Mutants of an antibody Fv designed against a DUF4176 domain-containing protein

Target, a DUF4176 domain-containing protein from Eubacteriales: MRIMNQKVEHKRYGIGTIFVLKGKKVYVAFGKLYGDMAFPYPKVFEGDMKLVNQELQEELMEELA

Starting Fv (heavy chain H: and light chain L:, each numbered sequentially): VH: QVQLVQSGAEVKKPGSSVKVSCKASGYDFIVYSIEWVRQAPGQGLEWMGIIRPAAGDIDYNQRFKGRVTITADESTSTAYMELSSLRSEDTAVYYCARKIYDNGELDNLWGQGTLVTVSS VL: DIVMTQTPLSLSVTPGQPASISCRSSQSVADDIGYNQLHWYLQKPGQSPQLLIYEASNRASGVPDRFSGSGSGTDFTLKISRVEAEDVGVYYCMQRLQYPPTFGQGTKLEIK

Here is the predicted structure of the unmutated complex.
Amino acid sequence: MRIMNQKVEHKRYGIGTIFVLKGKKVYVAFGKLYGDMAFPYPKVFEGDMKLVNQELQEELMEELA
Amino acid sequence: QVQLVQSGAEVKKPGSSVKVSCKASGYDFIVYSIEWVRQAPGQGLEWMGIIRPAAGDIDYNQRFKGRVTITADESTSTAYMELSSLRSEDTAVYYCARKIYDNGELDNLWGQGTLVTVSS
Amino acid sequence: DIVMTQTPLSLSVTPGQPASISCRSSQSVADDIGYNQLHWYLQKPGQSPQLLIYEASNRASGVPDRFSGSGSGTDFTLKISRVEAEDVGVYYCMQRLQYPPTFGQGTKLEIK
Repeated sequence: MRIMNQKVEHKRYGIGTIFVLKGKKVYVAFGKLYGDMAFPYPKVFEGDMKLVNQELQEELMEELA
Repeated sequence: QVQLVQSGAEVKKPGSSVKVSCKASGYDFIVYSIEWVRQAPGQGLEWMGIIRPAAGDIDYNQRFKGRVTITADESTSTAYMELSSLRSEDTAVYYCARKIYDNGELDNLWGQGTLVTVSS
Repeated sequence: DIVMTQTPLSLSVTPGQPASISCRSSQSVADDIGYNQLHWYLQKPGQSPQLLIYEASNRASGVPDRFSGSGSGTDFTLKISRVEAEDVGVYYCMQRLQYPPTFGQGTKLEIK
């Protein structure tokens, strides 16, 4: 899955950028206020977070289905 | 075991520089921010700056801008803080600390501290 | 910079009794979605600081439940329901809403 450096939108934290995908976690940078965060991957994409790139989000959801 | 191990105590003359190292072990260095905080003898805590090793993104406390340089070396899992143009009021214990939110939970772990003494 | 003011600066407590520490910020430390970016640390004698409470009221991993935090906006409180000998040290509040993050001046807790 080619999601490294992609923009995401999280329901709580807003817009961030994926900087590491490792093990069962995705690591996202949300800037100065929230900083760096880890989330369960791919589970976080099932509700709380989505890729901003719509085409990649659709591909991700098809792979999860 | 998960730890941050800092370099040893240093005695410096005014006007010189010091570079303190902070070596991470037991976890993936790239996924945590590393921040630096100092504590003058008998005083409180003062935040100096932060680096994200993956992006090389750095922010400094304005009070230190121009004198402090924070860097990271991914290959050795080590962060560095260099303070230049030392003055006697820079005598302090210097701490590194890691930071991340893991699924909403703040994870913050500190190194053991490095005493830097500035005296003539 | 956001100024953090702690009271009292020193407190002496009989073992088993409660303790309460106040932290006030010069402006709100609540973020845009209502979470307070206010954290509490304990520095035990001869040790590095350690996180106790994050976002005003959440205990960090491994922190005993006799520690609790409350408050919002500009007024925050750390409570210890029953002080134990291992609780001695200096307590700091810290805001992370704005750069630079800033600490209160500390509250020294001693056993009487």

All structures and outcomes here are computed predictions, untested by experiment.

1. With the starting Fv as the baseline, what comes of glutamate in place of H:Asp102 and phenylalanine in place of L:Tyr99? Prediction: The modelled interface deteriorates. H:Glu102 keeps CDR-H3's salt bridge to target Lys25, but neighbouring H:Asn103 leaves target Pro40. In CDR-L3, the ring without its hydroxyl no longer rests against target Lys32. Either mutation could be responsible.

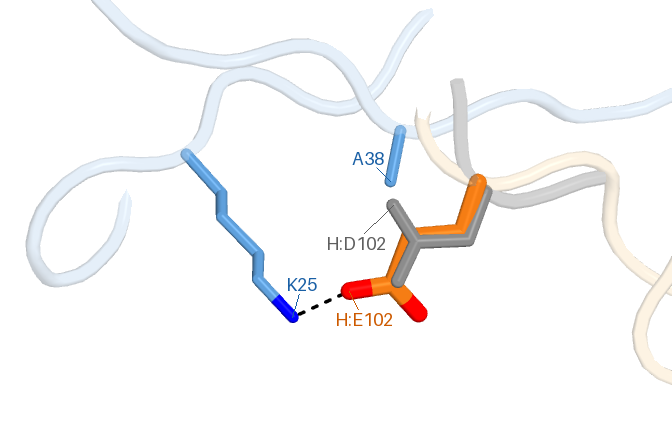
Glutamate (orange) in place of H:Asp102 (gray) is shown with target Lys25 and Ala38 (blue). Here and below, any dashes link polar atoms that lie close in one sampled model; a bond that most other predictions lack is treated as absent in the text.

2. What about valine in place of H:Ile100 and lysine in place of L:Leu97? Prediction: The pair is expected to reduce affinity. Isoleucine in CDR-H3 lies against target Tyr27 and Met37, which valine seems too short to reach, and H:Tyr101 loses its backbone hydrogen bond to target Asp36. Either residue at L:97 only grazes target Leu33.

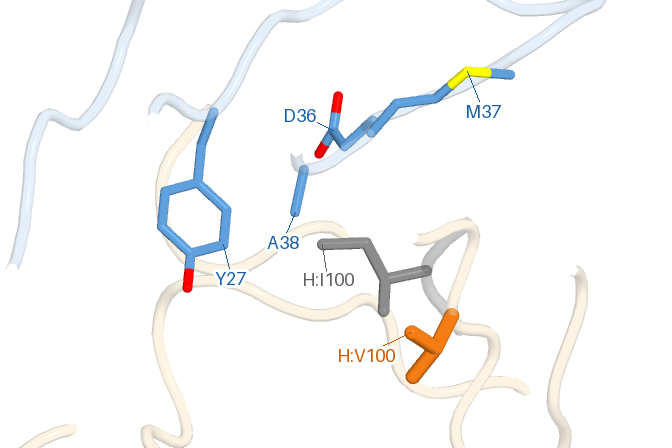
Valine in place of H:Ile100 appears with target Tyr27, Asp36 and Met37.

3. How does glutamate in place of H:Ala55, in CDR-H2, fare? Prediction: It is expected to enhance affinity, and this mutant becomes the baseline. The contacts do not explain why: alanine has no lasting partner, and glutamate sits near target Asp36, whose like charge would ordinarily repel it.

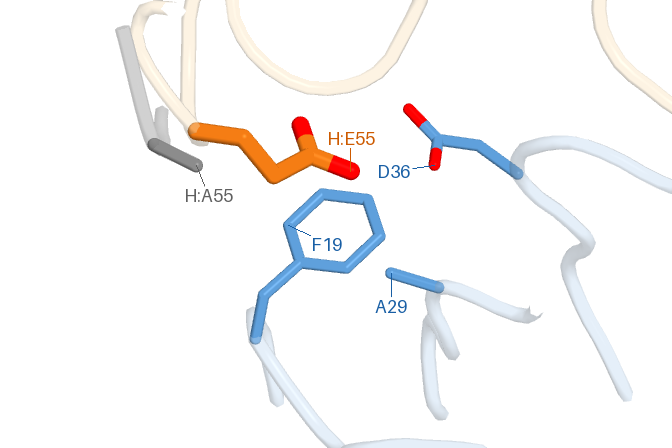
Glutamate in place of H:Ala55 appears with target Phe19, Ala29 and Asp36.

4. What follows from serine in place of H:Asp28 and leucine in place of L:Asp31? Prediction: Computed affinity is far lower. In the baseline, H:Asp28 in CDR-H1 pairs with the positive charge of target Lys22, while L:Asp31 in CDR-L1 meets target Tyr34. The mutant cannot be placed reliably, suggesting that at least one aspartate matters.

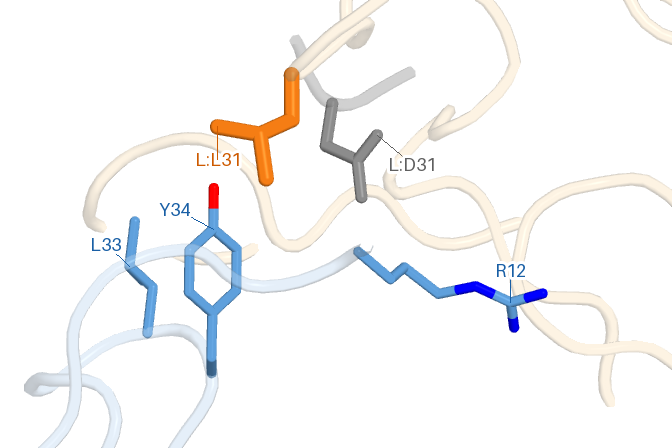
Leucine in place of L:Asp31 is drawn with target Arg12, Leu33 and Tyr34.

5. What happens with phenylalanine in place of H:Tyr101 and threonine in place of L:Tyr35? Prediction: The modelled interface deteriorates sharply. H:Phe101 keeps the backbone hydrogen bonds to target Asp36 and Ala38 but loses contact with Met37. Small threonine gives up the tyrosine's packing against target Arg12, the Fv shifts, and the salt bridge from L:Glu55 to that arginine disappears.

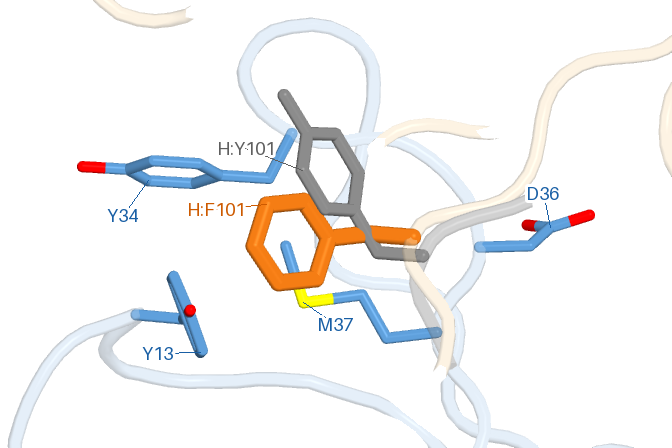
Phenylalanine in place of H:Tyr101 is drawn with target Tyr13, Tyr34, Asp36 and Met37.

6. How about valine in place of H:Asn103 and aspartate in place of L:Glu55? Prediction: This mutant is expected to be a much weaker binder. Valine preserves the backbone hydrogen bond to target Ala38 and the contact with Pro40. Aspartate, one carbon shorter than glutamate, loses CDR-L2's salt bridge to target Arg12, a plausible cause that this pairing cannot isolate.

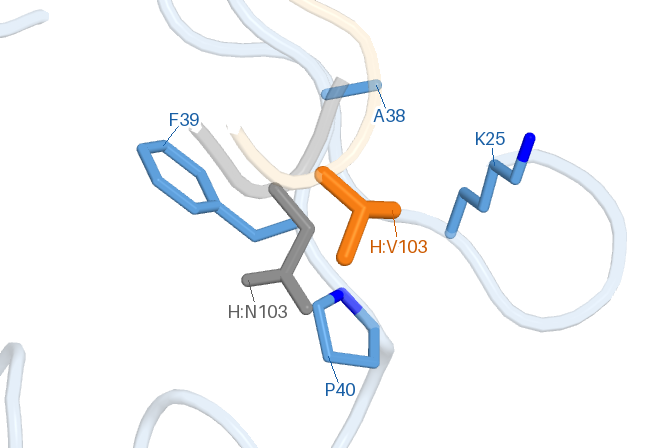
Valine in place of H:Asn103 appears with target Ala38, Phe39 and Pro40.

7. What does aspartate in place of H:Val31 do? Prediction: It is predicted to be very harmful. This CDR-H1 valine nestles against target strand residues Val20 and Tyr27, and the mutant finds no dependable binding position. A charged group probably pays heavily to shed water on that nonpolar patch.

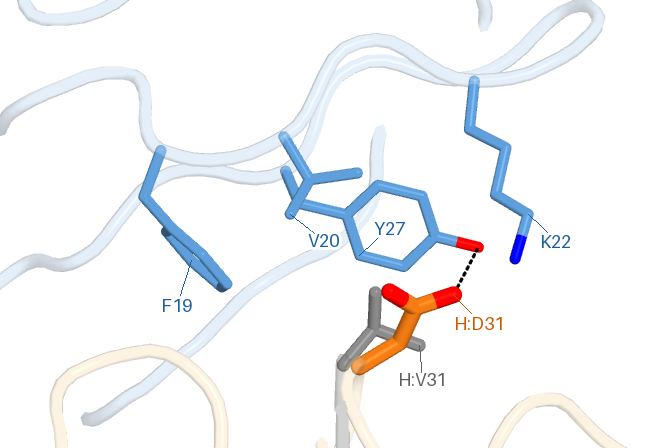
Aspartate in place of H:Val31 is shown with target Val20 and Tyr27.

8. What is the effect of arginine in place of both H:Tyr101 and L:Glu55? Prediction: Affinity is expected to be greatly reduced. The tyrosine lies along target Asp36 to Ala38 and the glutamate pairs with target Arg12, but the mutant's placement is uncertain. Repulsion between L:Arg55 and Arg12 may contribute, as may a charge beside nonpolar Met37.

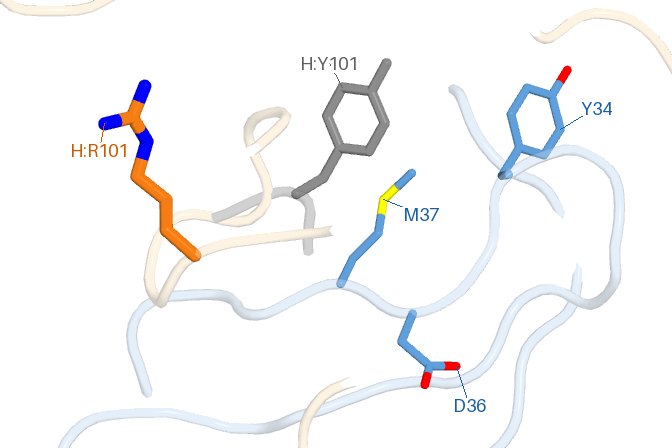
Arginine in place of H:Tyr101, overlaid on the baseline's pose, appears with target Tyr34, Asp36 and Met37.

9. How do arginine in place of H:Lys99 and valine in place of H:Asn103 fare? Prediction: Computed affinity is much lower. The lysine skims target Tyr34 and Gly35, the arginine only Tyr34, and valine again retains the contacts with target Ala38 and Pro40. Such small differences leave the result unexplained, so valine cannot be assumed harmless.

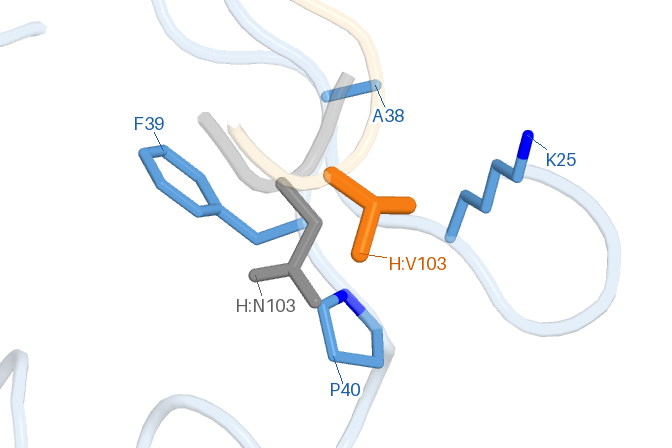
Valine in place of H:Asn103 is drawn with target Lys25, Ala38 and Pro40.

10. What about tyrosine in place of L:Glu55? Prediction: The modelled interface deteriorates severely. The salt bridge to target Arg12 gives way to a faint touch on target Met37. Together with the aspartate and arginine mutants, this lone mutation suggests that the position needs both negative charge and glutamate's reach.

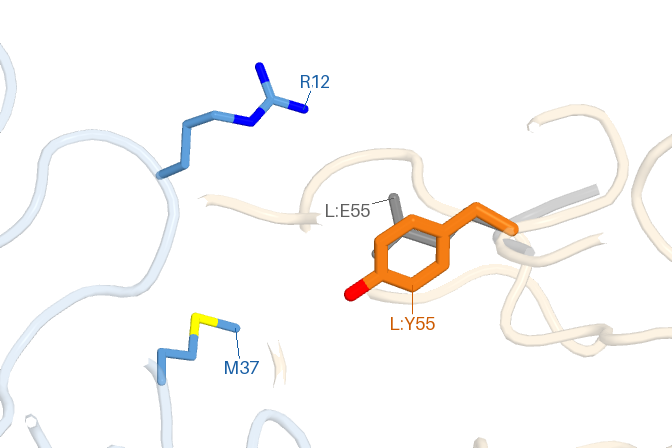
Tyrosine in place of L:Glu55 appears with target Arg12 and Met37.

11. What comes of leucine in place of both H:Ile100 and L:Gln37? Prediction: The mutant is expected to be a stronger binder and becomes the baseline. H:Leu100 meets target Tyr27, Asp36 and Met37, as isoleucine does. In CDR-L1, L:Leu37 trades glutamine's marginal contact with target Arg12 for nonpolar packing against Leu33, while L:Tyr99 gains a hydrogen bond to the target's Lys32 backbone. These additions may explain the gain, though neither mutation is tested alone.

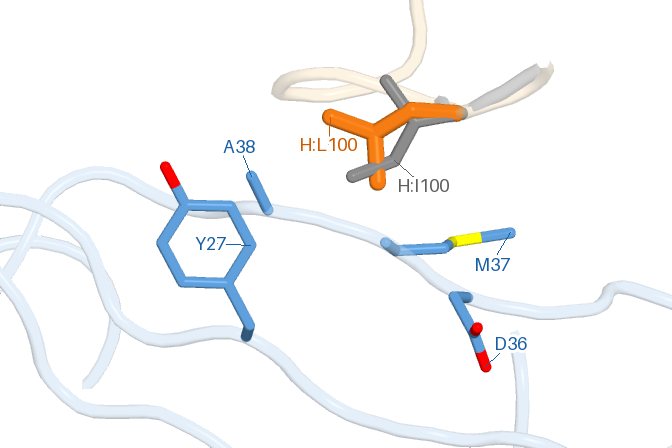
Leucine in place of H:Ile100 is shown with target Tyr27, Asp36 and Met37.

12. What happens with leucine in place of H:Gly104 and arginine in place of L:Tyr99? Prediction: Computed affinity is far lower. The glycine just brushes target Tyr13, and the tyrosine holds target Lys32 by packing and a hydrogen bond. No trustworthy arrangement emerges for the mutant; leucine may crowd CDR-H3, or arginine may repel the lysine.

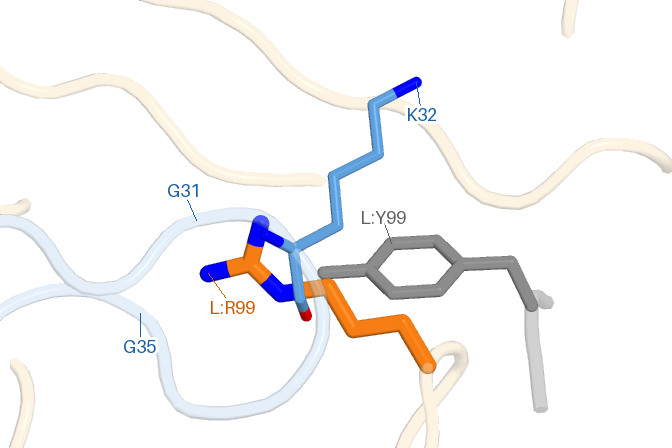
Arginine in place of L:Tyr99 appears with target Gly31, Lys32 and Gly35.

13. How about lysine in place of H:Asp28 and asparagine in place of H:Asp102? Prediction: The pair is predicted to be very harmful. H:Lys28 loses the salt bridge to target Lys22, and H:Asn102 turns the one to target Lys25 into a hydrogen bond. H:Leu100 also leaves target Tyr27. These target lysines appear to favor acidic partners.

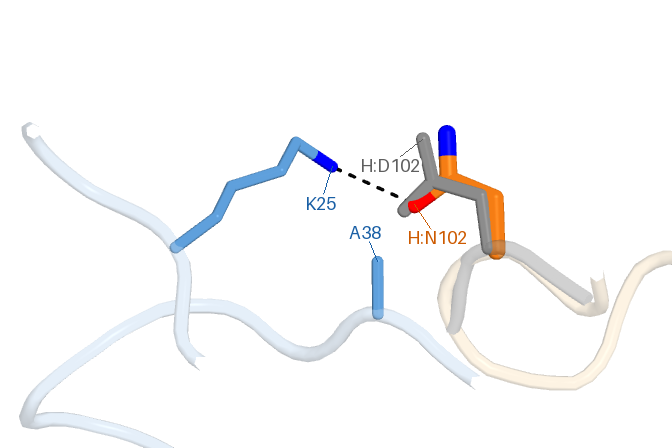
Asparagine in place of H:Asp102 is drawn with target Lys25 and Ala38.

14. What follows from tyrosine in place of H:Arg52 and arginine in place of L:Leu97? Prediction: The modelled interface improves, and both mutations join the baseline. H:Arg52 by now only grazes target Lys32 and Asp36, whereas tyrosine settles against Gly35 and Asp36, and H:Glu55 gains contact with target Ala29. Position L:97 stays at the fringe of target Leu33, so closer CDR-H2 packing is a likely but unproven cause.

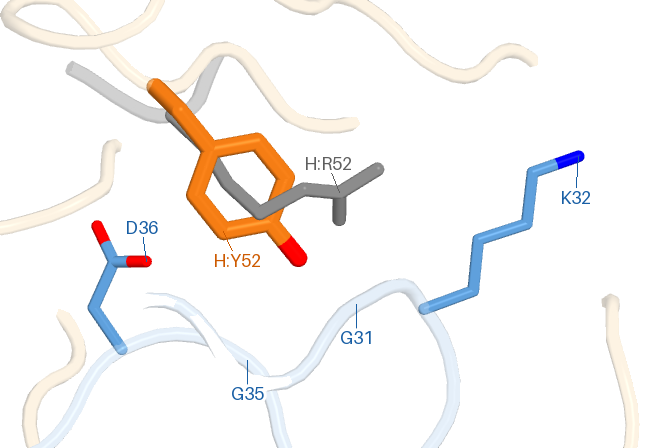
Tyrosine in place of H:Arg52 appears with target Lys32, Gly35 and Asp36.

15. What does leucine in place of H:Ala54 do? Prediction: It is predicted to be harmless but no help, so the baseline stands. Alanine in CDR-H2 already fits against target Phe19, while leucine merely skims Phe19 and Val20. The added bulk apparently buys no closer fit.

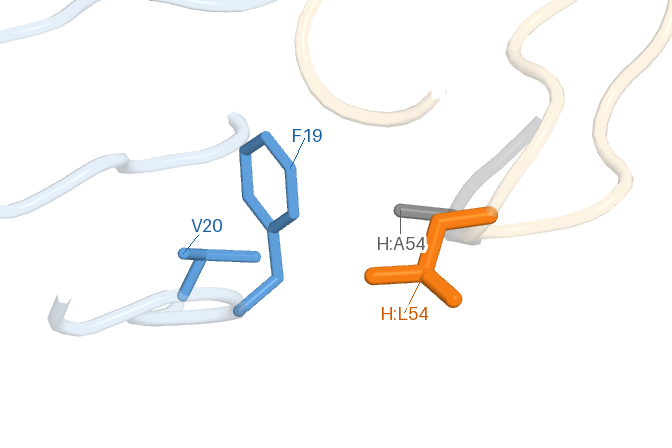
Leucine in place of H:Ala54 is shown with target Phe19 and Val20.

16. How do threonine in place of H:Asp59 and aspartate in place of L:Ile33 fare? Prediction: Computed affinity is about the same, and neither is kept. Packing loosens between H:59 and target Lys32 and between L:33 and target Arg12, and L:Asp31 no longer rests against target Tyr34. The contacts do not show why this is tolerated.

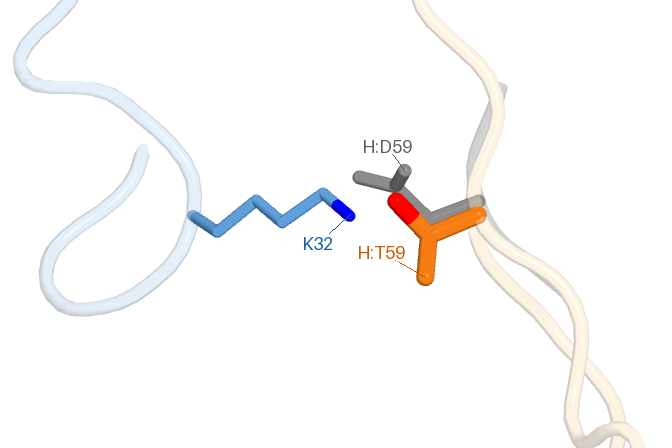
Threonine in place of H:Asp59 appears with target Lys32.

17. What about isoleucine in place of L:Leu37? Prediction: Affinity is expected to change little, and the baseline keeps leucine. Isoleucine gives up the contact with target Leu33 and only brushes target Arg12, which suggests that this particular packing is not essential.

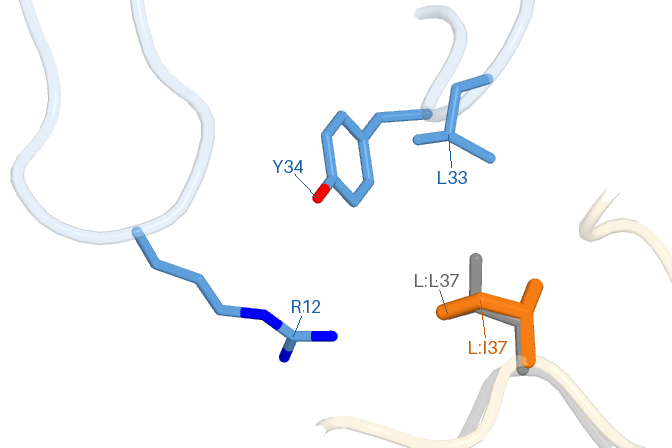
Isoleucine in place of L:Leu37 is drawn with target Arg12, Leu33 and Tyr34.

18. What comes of leucine in place of H:Asp59 and phenylalanine in place of H:Tyr101? Prediction: The mutant is expected to be a weaker binder. H:Leu59 keeps the contact with target Lys32, and H:Phe101 those with target Met37 and Ala38. However, the backbone hydrogen bond to target Asp36 is lost and H:Leu100 leaves target Tyr27. The tyrosine hydroxyl may help seat CDR-H3, although both phenylalanine mutants carry a second mutation.

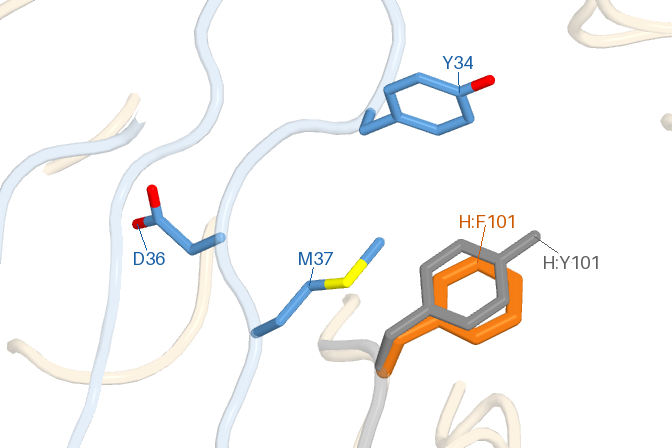
Phenylalanine in place of H:Tyr101 appears with target Tyr34, Asp36 and Met37.

The best design is mutant 14, which carries H:Tyr52, H:Glu55, H:Leu100, L:Leu37 and L:Arg97. Its interface is modelled with confidence, and it is expected to be a much stronger binder than the starting Fv.

Its sequence: VH: QVQLVQSGAEVKKPGSSVKVSCKASGYDFIVYSIEWVRQAPGQGLEWMGIIYPAEGDIDYNQRFKGRVTITADESTSTAYMELSSLRSEDTAVYYCARKLYDNGELDNLWGQGTLVTVSS VL: DIVMTQTPLSLSVTPGQPASISCRSSQSVADDIGYNLLHWYLQKPGQSPQLLIYEASNRASGVPDRFSGSGSGTDFTLKISRVEAEDVGVYYCMQRRQYPPTFGQGTKLEIK

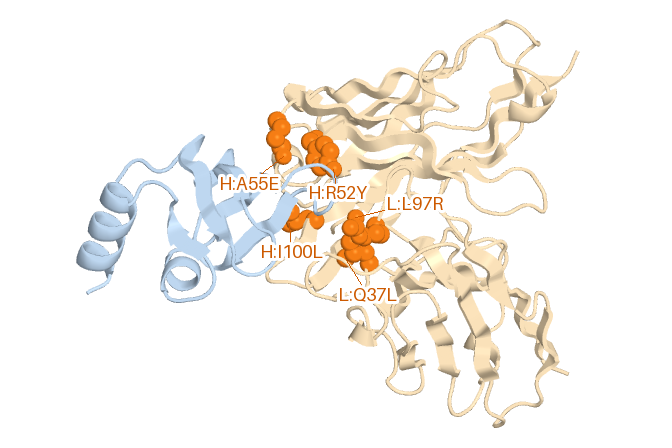
The final complex shows the target in pale blue, the Fv in pale orange and the mutated side chains as orange spheres.

The predictions favor a CDR-H3 that pairs backbone to backbone with the target strand at Asp36 and Ala38, through H:Tyr101 and H:Asn103. They favor acids facing the target's basic residues: H:Asp28 at Lys22, H:Asp102 at Lys25 and, most clearly, the full-length glutamate L:Glu55 at Arg12. Around target Tyr27 they prefer nonpolar side chains, namely H:Val31 and leucine or isoleucine at H:100. Tyrosines complete the modelled fit, with H:Tyr52 against target Gly35 and Asp36, L:Tyr35 against Arg12 and L:Tyr99 against Lys32. Glutamate is preferred to alanine at H:55, for unclear reasons, while H:54, H:59, L:33 and L:37 tolerate some variation.

The clearest predicted hazards are putting an acid at H:31 and replacing L:Glu55. Paired mutations also caution against shortening H:100, removing the acids opposite target Lys22 and Lys25, or replacing H:Tyr101, H:Asn103, L:Tyr35 or L:Tyr99.